Substitutions in an antibody Fv against a DUF5615 domain-containing protein

The target is a DUF5615 domain-containing protein from an unclassified member of the Bacteroidota.

Target sequence: MKFLIDVCLGVLIEKKLSESFNYDFKNIRDIDSQMEDTNILKIAYNEKRIIITSDKDFGELIFKNKMKHHGILLLKFDDLPFNNRVDAIINILKNYNKYLDNNFCVYHNNKLRIKKL

Starting Fv, heavy chain then light chain, each numbered sequentially: VH: DVQLQESGPSLVKPSQTLSLTCSVTGDSVSNRDWSWIRKFPGNRLEYMGYVSYKGDTYYNPSLKSRISITRDTSKNQYYLDLNSVTTEDTATYYCANLENNYWGQGTLVTVSA VL: DIVLTQSPATLSVTPGNSVSLSCRASQSVFIFLHWYQQKSHESPRLLIKYPKKRASGIPSRFSGSGSGTDFTLSINSVETEDFGMYFCQQGYNDVVTFGGGTKLEIK

The two are predicted to dock like this:
């Protein structure tokens, strides 16, 4: 599986994911840490990567502006302690990864759901 | 430490199929997209195609009817088959993953009668 | 196909001087433009990924710029180990192409 990790998740999460999985992770921080969300989407679409982000502005880009994607995982968990955020992402990528491909998925209130329309 | 190693014949006769193997160590073939690239005499580089981590393929249109890229996840290898070769297929062949900057050492294949 | 035109074909330089290598795409490749060095009998070495991001271990004398169709690789104060071939590569829309190369040689 191929992922593009948004800057907003932080360096420690980036490190823990690369240590926990052999997936193909690319970090926006390693390209341009000030990158606009529209350009993040263009990179992810061109490289066939699933975006992992906590920036809810991707919802508007996908559903209003109808930008193309290969999958987006939106994490709404800022209210969780750091270790619980890490555990949630690891659980999703380990046990629910098939639901991410080509879908806009939202993790909120300990639930993962596919957002439509 | 990811390493790529090309293997196969150094000499192939015209009209035959050129078959090369890339052996991958330090990573799983199922984790990445894997490519073949060749360098002609005169230093021109040509991207030949890839096999994706899902097993899907993409081929350079200039080669589309002659090329096949496959993989064997149990052997951790991927392969190039180039059919109906001519002397113009003489090149150094590289296995690679461009996204992570992994390259094999390259293998020279000469097509000659 | 997206054609990458590199210029000049050959660039002769005295070590210590600075140079710029050009790559022009026949249509926009956005930021999906990368630079490689290749010395005789070696595999290509990634210098710059995306127009300006130096690859790991690449000296700061190498820099890149541009977007869309016009891209530049700059080498500040060329060193003797810098002589060899330089290629640009684009990866827009699954169609990967390489430029024809610029040979950097000692004057």
């Amino acid at each position: 599986m191929k992922f593009l990790i948004d800057v907003c998740l932080g360096v420690l999460i980036e490190k823990k994911l690369s240590e926990s999985f052999n997936y193909d992770f690319k970090n926006i921080r390693d390209i341009d840490s000030q990158m606009e969300d529209t350009n993040i989407l263009k990179i992810a679409y061109n490289e066939k990567r699933i975006i992992i982000t906590s920036d809810k502005d991707f919802g508007e880009l996908i559903f209003k502006n109808k930008m193309k994607h290969h999958g987006i995982l939106l994490l709404k968990f800022d209210d969780l302690p750091f270790n619980n955020r890490v555990d949630a992402i690891i659980n999703i990528l380990k046990n629910y990864n098939k639901y991410l491909d080509n879908n806009f998925c939202v993790y909120h209130n300990n639930k993962l759901r596919i957002k439509k329309l | 430490d990811v390493q790529l190693q090309e293997s196969g014949p150094s000499l192939v006769k015209p009209s035959q199929t050129l078959s090369l193997t890339c052996s991958v160590t330090g990573d799983s073939v199922s984790n990445r997209d894997w490519s073949w690239i060749r360098k002609f005499p005169g230093n021109r580089l040509e991207y030949m195609g890839y096999v994706s981590y899902k097993g899907d393929t993409y081929y350079n249109p200039s080669l589309k009817s002659r090329i096949s890229i496959t993989r064997d996840t149990s052997k951790n290898q991927y392969y190039l088959d180039l059919n109906s070769v001519t002397t113009e297929d003489t090149a150094t062949y590289y296995c690679a993953n461009l996204e992570n900057n992994y390259w094999g050492q390259g293998t020279l294949v000469t097509v000659s009668a | 196909d997206i054609v990458l035109t590199q210029s000049p074909a050959t660039l002769s330089v005295t070590p210590g001087n600075s140079v710029s290598l050009s790559c022009r795409a026949s249509q926009s490749v956005f930021i999906f433009l990368h630079w490689y060095q290749q010395k005789s009998h070696e595999s290509p070495r990634l210098l710059i990924k995306y127009p300006k991001k130096r690859a790991s271990g690449i000296p700061s004398r190498f820099s890149g710029s541009g977007s869309g169709t016009d891209f530049t690789l700059s080498i500040n104060s060329v060193e003797t180990e810098d002589f060899g071939m330089y290629f640009c590569q684009q990866g827009y829309n699954d169609v990967v192409t390489f430029g024809g190369g610029t040979k950097l040689e000692i004057k």

Every structure and binding effect described here is a computed prediction; nothing was measured.

1. The first mutant carried one heavy-chain substitution, E99D, in the third CDR loop. It was computed to be favorable and became the parent sequence. Glu99 had formed salt bridges with target Lys2 and Arg49, while sitting close to the like-charged Asp24 and Glu47. Asp99 kept all of these relationships. Elsewhere, light-chain Phe32 gained packing on target Glu47 and light-chain Tyr50 on Lys26, while heavy-chain Arg32 lost its packing on Asp24. Perhaps the shorter acid kept the useful charge in a better-fitting size.

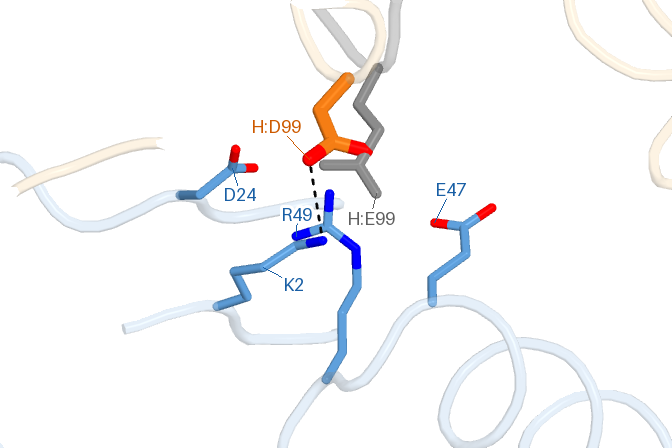
Heavy-chain E99D with target residues Lys2, Asp24, Glu47 and Arg49 in blue, the old side chain in gray and the new one in orange. Only one of the repeated predictions is pictured each time, with dashes for its possible hydrogen bonds; some don't hold up in repeat predictions, and the text doesn't count them.

2. This mutant combined heavy-chain R32Y, in the first CDR loop, with light-chain N93Y, in the third. It was predicted to bind far more weakly, so the parent sequence stayed. The Arg32 side chain had hydrogen-bonded to the backbone of target Asn22 and Tyr23, and the backbone of Asn93 had bonded to Asn46. The mutant could not be placed with confidence, so its new contacts are unknown. Tyrosine lacks arginine's positive charge and has less hydrogen-bonding capacity, which may have mattered at position 32, but the two effects cannot be separated.

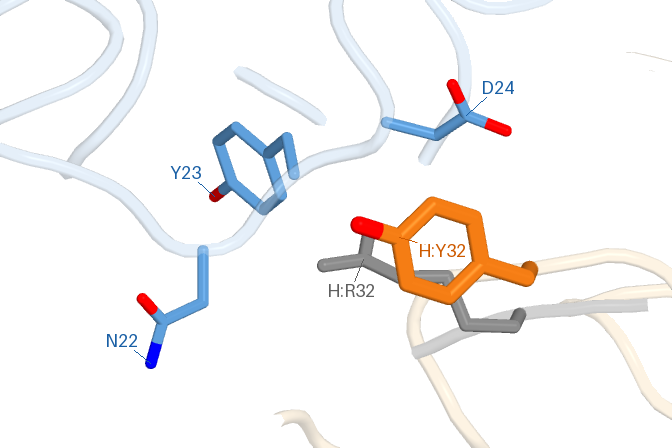
Heavy-chain R32Y near target residues Asn22, Tyr23 and Asp24.

3. Next came heavy-chain N31A with light-chain F32L, both in first CDR loops. By the score this mutant was superior, and it became the parent sequence. Heavy-chain residue 31 had only a marginal contact with the target before and after. Phe32 had packed on target Ile43, Asn46 and Glu47; Leu32 packed on Asn46 alone. Heavy-chain Asp27 and Arg32 gained hydrogen bonds to Asn22, but light-chain Ile31 lost its packing on Ile43 and the Gly91 backbone its hydrogen bond to Asn46. With gains and losses this mixed, the contacts do not explain the improvement or credit either substitution.

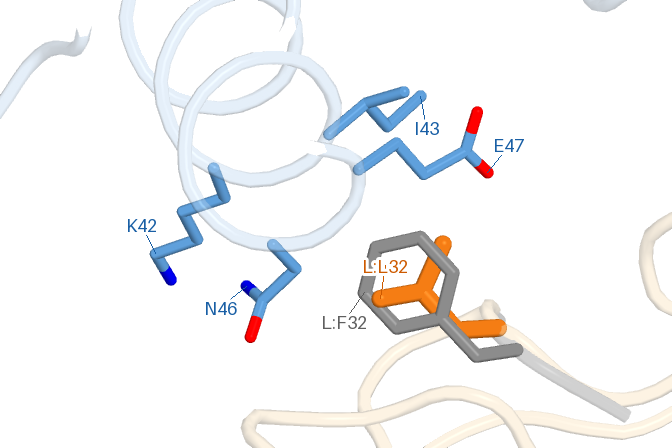
Light-chain F32L with target residues Lys42, Ile43, Asn46 and Glu47.

4. Two light-chain substitutions were paired here: F30W in the first CDR loop and Y50F in the second. The pair was computed to be unfavorable and was not kept. Phe30 had packed on target Asn39 and Lys42; Trp30 kept only Lys42. Tyr50 had hydrogen-bonded to Lys26 and Glu47 while packing on Ile31. Phe50 packed on Ile31 and Ile43 but made neither hydrogen bond. Losing the tyrosine hydroxyl is a plausible cause, though F30W may have contributed.

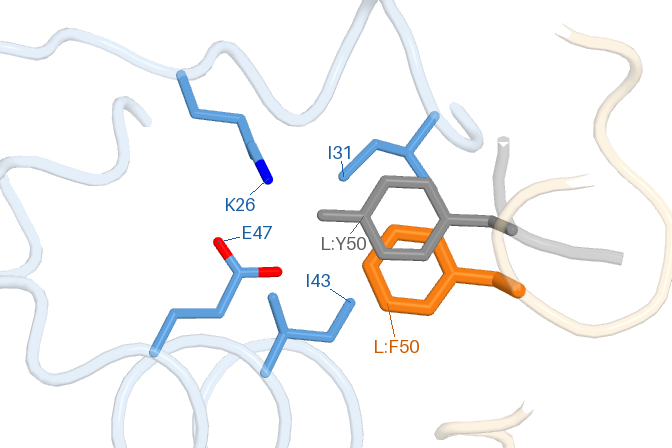
Light-chain Y50F beside target residues Lys26, Ile31, Ile43 and Glu47.

5. Heavy-chain Y58T, in the second CDR loop, was joined by light-chain Y92R, in the third. Computed binding went up, and this mutant became the parent sequence. Heavy-chain residue 58 had no steady target contact in either form. Tyr92 had packed on target Asn46, whereas Arg92 scarcely met it. Light-chain Ile31 gained packing on Met35, Asn39 and Ile43, while Phe30 lost Asn39 and the Asn93 backbone lost its hydrogen bond to Asn46. The contacts give no clear reason for the gain, nor do they show which substitution produced it.

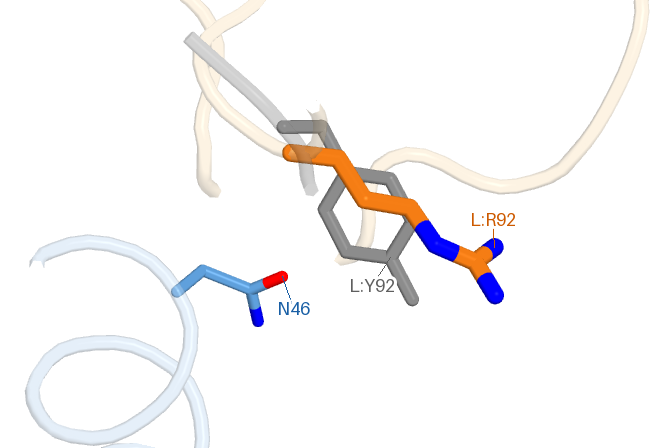
Light-chain Y92R and target residue Asn46.

6. Light-chain R92E then reversed the charge at that same position. Alone, it was predicted to destabilize the complex, and the parent sequence was retained. Glu92 packed on target Glu47, placing two negative charges close together. Light-chain Asn93 gained hydrogen bonds to Lys2 and the backbone of Glu47, but heavy-chain Arg32 lost its hydrogen bond to the Tyr23 backbone and its packing on Asp24. Repulsion between the two glutamates is the likeliest reason.

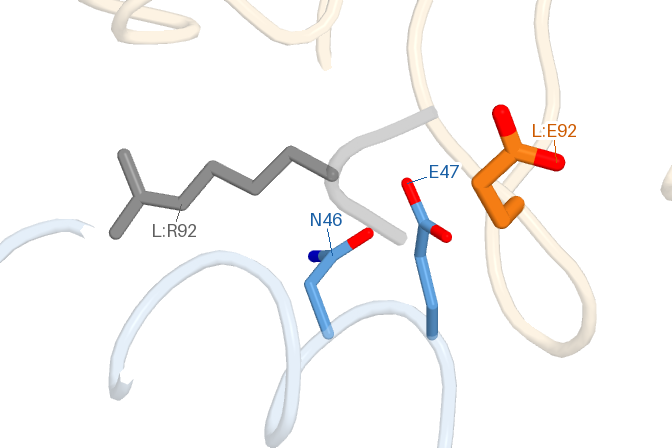
Light-chain R92E near target residues Asn46 and Glu47, with the old binder laid onto the new pose.

7. The light-chain substitutions L32N and D94W, in the first and third CDR loops, were tried together. The mutant was far inferior by the score and was dropped. Leu32 had packed on target Ile43 and Asn46, and Asp94 had formed a salt bridge with Lys48. No trustworthy pose emerged for the mutant. Asparagine is more polar than leucine and tryptophan carries no negative charge, so either change could have hurt.

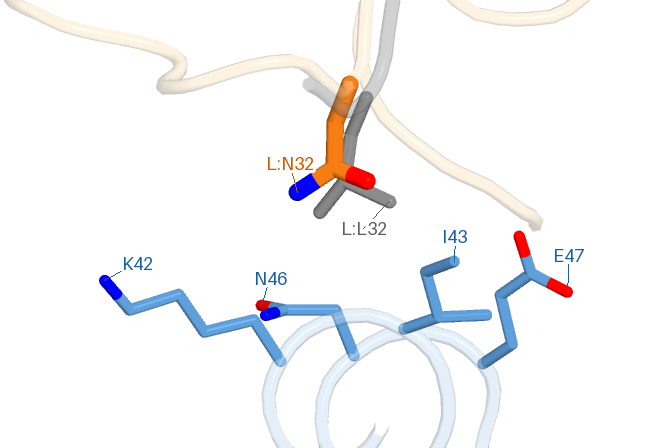
Light-chain L32N laid onto the earlier design's pose, with target residues Lys42, Ile43, Asn46 and Glu47.

8. Heavy-chain A31Q was combined with light-chain I31M, both in first CDR loops. Computed binding was essentially unchanged, and the parent sequence stayed. Gln31 made only marginal contacts with target Met1, Asn22 and Tyr23, much as Ala31 had with Asn22. Met31 kept Ile31's packing on Asn39 and Ile43 but lost Met35. Methionine is also nonpolar, which may be why the light-chain change was tolerated.

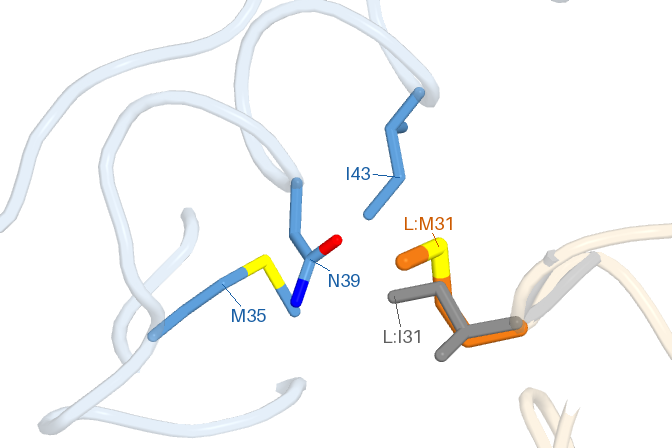
Light-chain I31M against target residues Met35, Asn39 and Ile43.

9. Light-chain L32W, in the first CDR loop, accompanied K53V, in the second. This mutant was predicted to bind more weakly and was not carried forward. Trp32 kept target Ile43 and Asn46, added packing on Lys42 and hydrogen-bonded to Asn46 and Glu47. Lys53 had packed on Asp30 and Ile31, but Val53 only grazed them. Heavy-chain Arg32 also lost its hydrogen bond to the Tyr23 backbone and its packing on Asp24. The extra contacts of Trp32 evidently did not compensate; its bulk may have disturbed the fit, though K53V could share the blame.

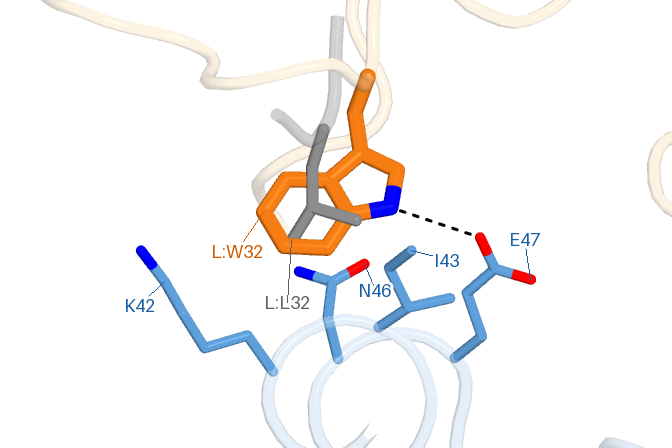
Light-chain L32W with target residues Lys42, Ile43, Asn46 and Glu47.

10. Light-chain I31V was a lone substitution in the first CDR loop. It left computed binding about level, so the parent sequence was kept. Val31 still packed on target Asn39 and Ile43 but no longer on Met35, while light-chain Lys52 gained a salt bridge with Asp32. Valine is smaller than isoleucine but equally nonpolar, which probably preserved most of what this position supplied.

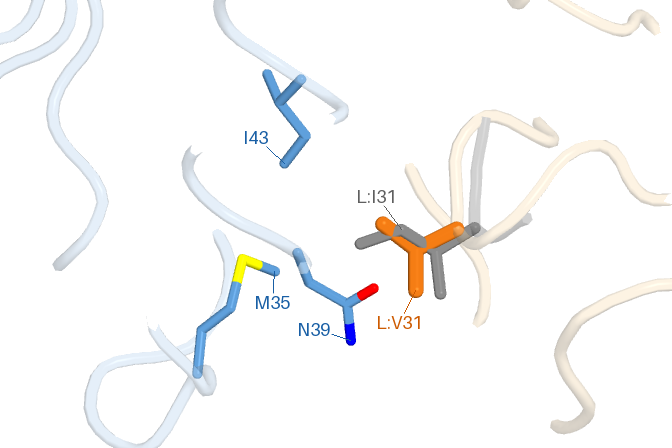
Light-chain I31V and target residues Met35, Asn39 and Ile43.

11. Light-chain Y50R, also made alone, replaced the tyrosine in the second CDR loop. It was computed to be strongly unfavorable, and the parent sequence stood. Tyr50 had hydrogen-bonded to target Lys26 and Glu47 and packed on Ile31 and Ile43. The arginine mutant yielded no reliable pose, so the fate of those contacts is unknown. A positive charge introduced near Lys26, in place of an aromatic ring, is a reasonable suspect.

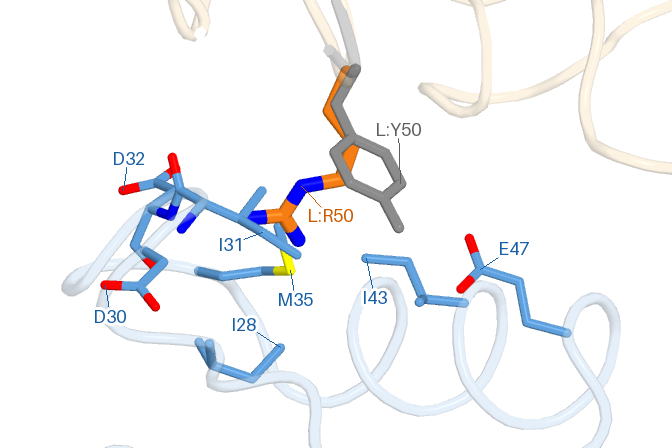
Light-chain Y50R laid onto the earlier design's pose, with target residues including Lys26's neighbors Ile28 and Asp30, plus Ile31, Asp32, Met35, Ile43 and Glu47.

12. The neighboring light-chain residues Phe30 and Ile31 were changed together, as F30Y and I31Q. The complex was predicted to be greatly destabilized, and the mutant was set aside. Phe30 had packed on target Lys42, and Ile31 on Met35, Asn39 and Ile43. The mutant's placement was too uncertain to read new contacts. Polar glutamine probably suited the nonpolar surroundings of Met35 and Ile43 poorly, although F30Y cannot be cleared.

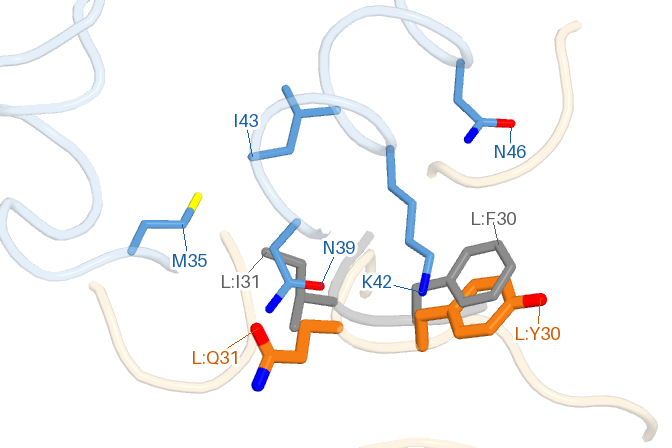
Light-chain F30Y and I31Q laid onto the earlier design's pose, with target residues Met35, Asn39, Lys42, Ile43 and Asn46.

13. Heavy-chain D99E, in the third CDR loop, was paired with light-chain L32I, in the first. The result was inferior by the score, leaving the parent sequence in place. Glu99 kept the salt bridge with target Lys2 but lost the one with Arg49. Ile32 packed on Ile43 and Asn46, just as Leu32 had. Light-chain Ile31 lost Met35 and Asn39. The missing Arg49 salt bridge may explain the drop, but L32I remains a possible contributor.

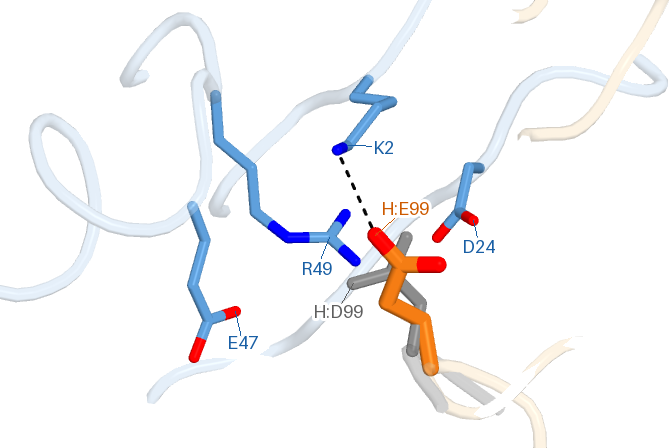
Heavy-chain D99E near target residues Lys2, Asp24, Glu47 and Arg49.

14. Light-chain I31G, a single substitution, removed the side chain in the first CDR loop. Computed binding went down sharply, and the parent sequence was unchanged. Ile31 had packed on target Met35, Asn39 and Ile43; Gly31 had no steady contact. Light-chain Lys53 also lost its packing on Ile31. The simplest inference is that this position needs a nonpolar side chain of some size.

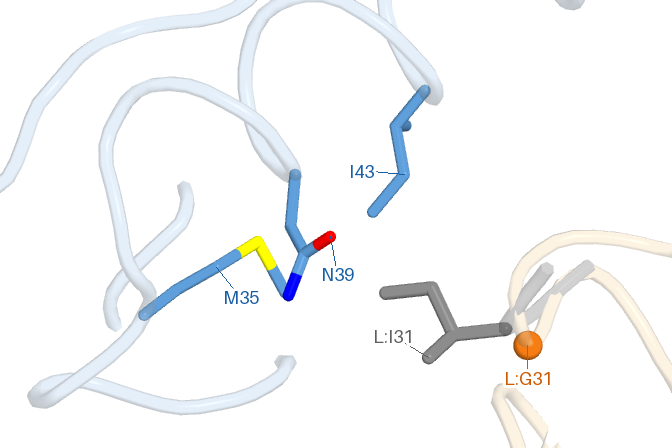
Light-chain I31G with target residues Met35, Asn39 and Ile43.

15. Heavy-chain D33G, again alone, removed an acidic side chain from the first CDR loop. The mutant was predicted to bind far more weakly and was rejected. Asp33 had formed a salt bridge with target Lys2, and Gly33 made no steady contact. Heavy-chain Tyr53 also lost its packing on Lys2, and Asp99 its salt bridge with Arg49. Loss of the negative charge opposite Lys2 is the likely cause.

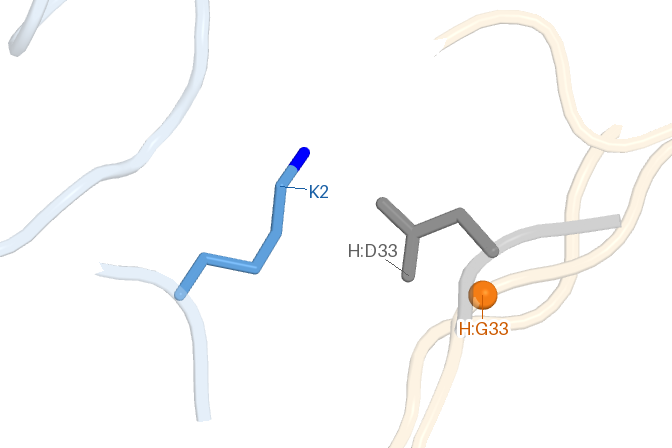
Heavy-chain D33G and target residue Lys2.

16. Heavy-chain D99K was combined with light-chain L32I. This was computed to be highly unfavorable, so the parent sequence again stayed. Asp99 had formed salt bridges with target Lys2 and Arg49, and Leu32 had packed on Ile43 and Asn46. No dependable pose was obtained. Lysine would put a positive charge near two others, and with L32I also present in mutant 13, the steeper fall here points to the lysine.

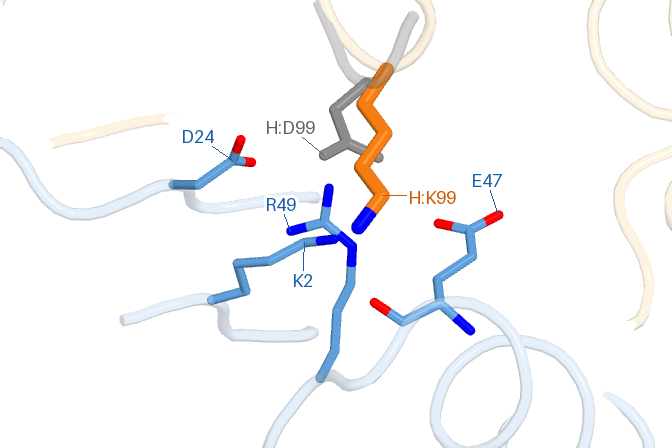
Heavy-chain D99K laid onto the earlier design's pose, with target residues Lys2, Asp24, Glu47 and Arg49.

The overall best was mutant 5, carrying heavy-chain N31A, Y58T and E99D with light-chain F32L and Y92R. It was predicted to bind far more tightly than the starting Fv.

Final sequence, heavy chain then light chain: VH: DVQLQESGPSLVKPSQTLSLTCSVTGDSVSARDWSWIRKFPGNRLEYMGYVSYKGDTTYNPSLKSRISITRDTSKNQYYLDLNSVTTEDTATYYCANLDNNYWGQGTLVTVSA VL: DIVLTQSPATLSVTPGNSVSLSCRASQSVFILLHWYQQKSHESPRLLIKYPKKRASGIPSRFSGSGSGTDFTLSINSVETEDFGMYFCQQGRNDVVTFGGGTKLEIK

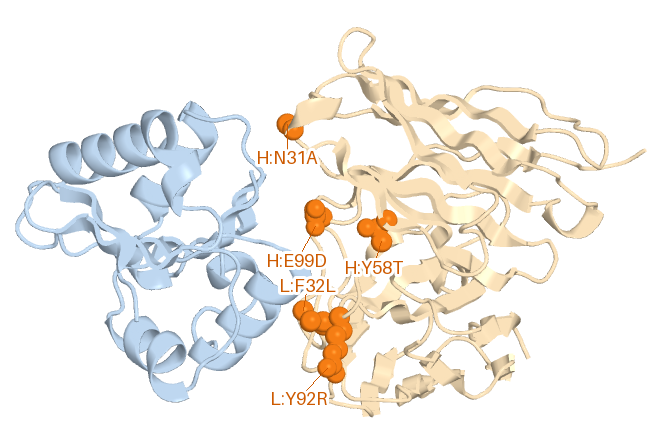
The whole final complex, with the target in pale blue, the binder in pale orange and the side chains that differ from the start as orange spheres.

What this target wants from a binder, as far as the predictions go, is acidic heavy-chain side chains facing Lys2 and Arg49. Asp33 was needed, and aspartate was favored over glutamate at position 99, where lysine appeared harmful. Arg32 seemed valuable for its hydrogen bonds to Asn22 and Tyr23, though it was tested only alongside another change. On the light chain, position 31 favored a nonpolar side chain facing Met35, Asn39 and Ile43: isoleucine and valine were equivalent, methionine seemed tolerated, and glycine failed. Tyr50 appeared best left as the tyrosine that both hydrogen-bonds and packs; arginine was clearly disfavored there. Leucine was the best-supported choice at position 32, though every test there was paired. Position 92 favored arginine over glutamate, consistent with avoiding negative charge near Glu47. Phe30, Lys53 and Asp94 also touched the target, but their changes were never isolated, so caution is the safer reading.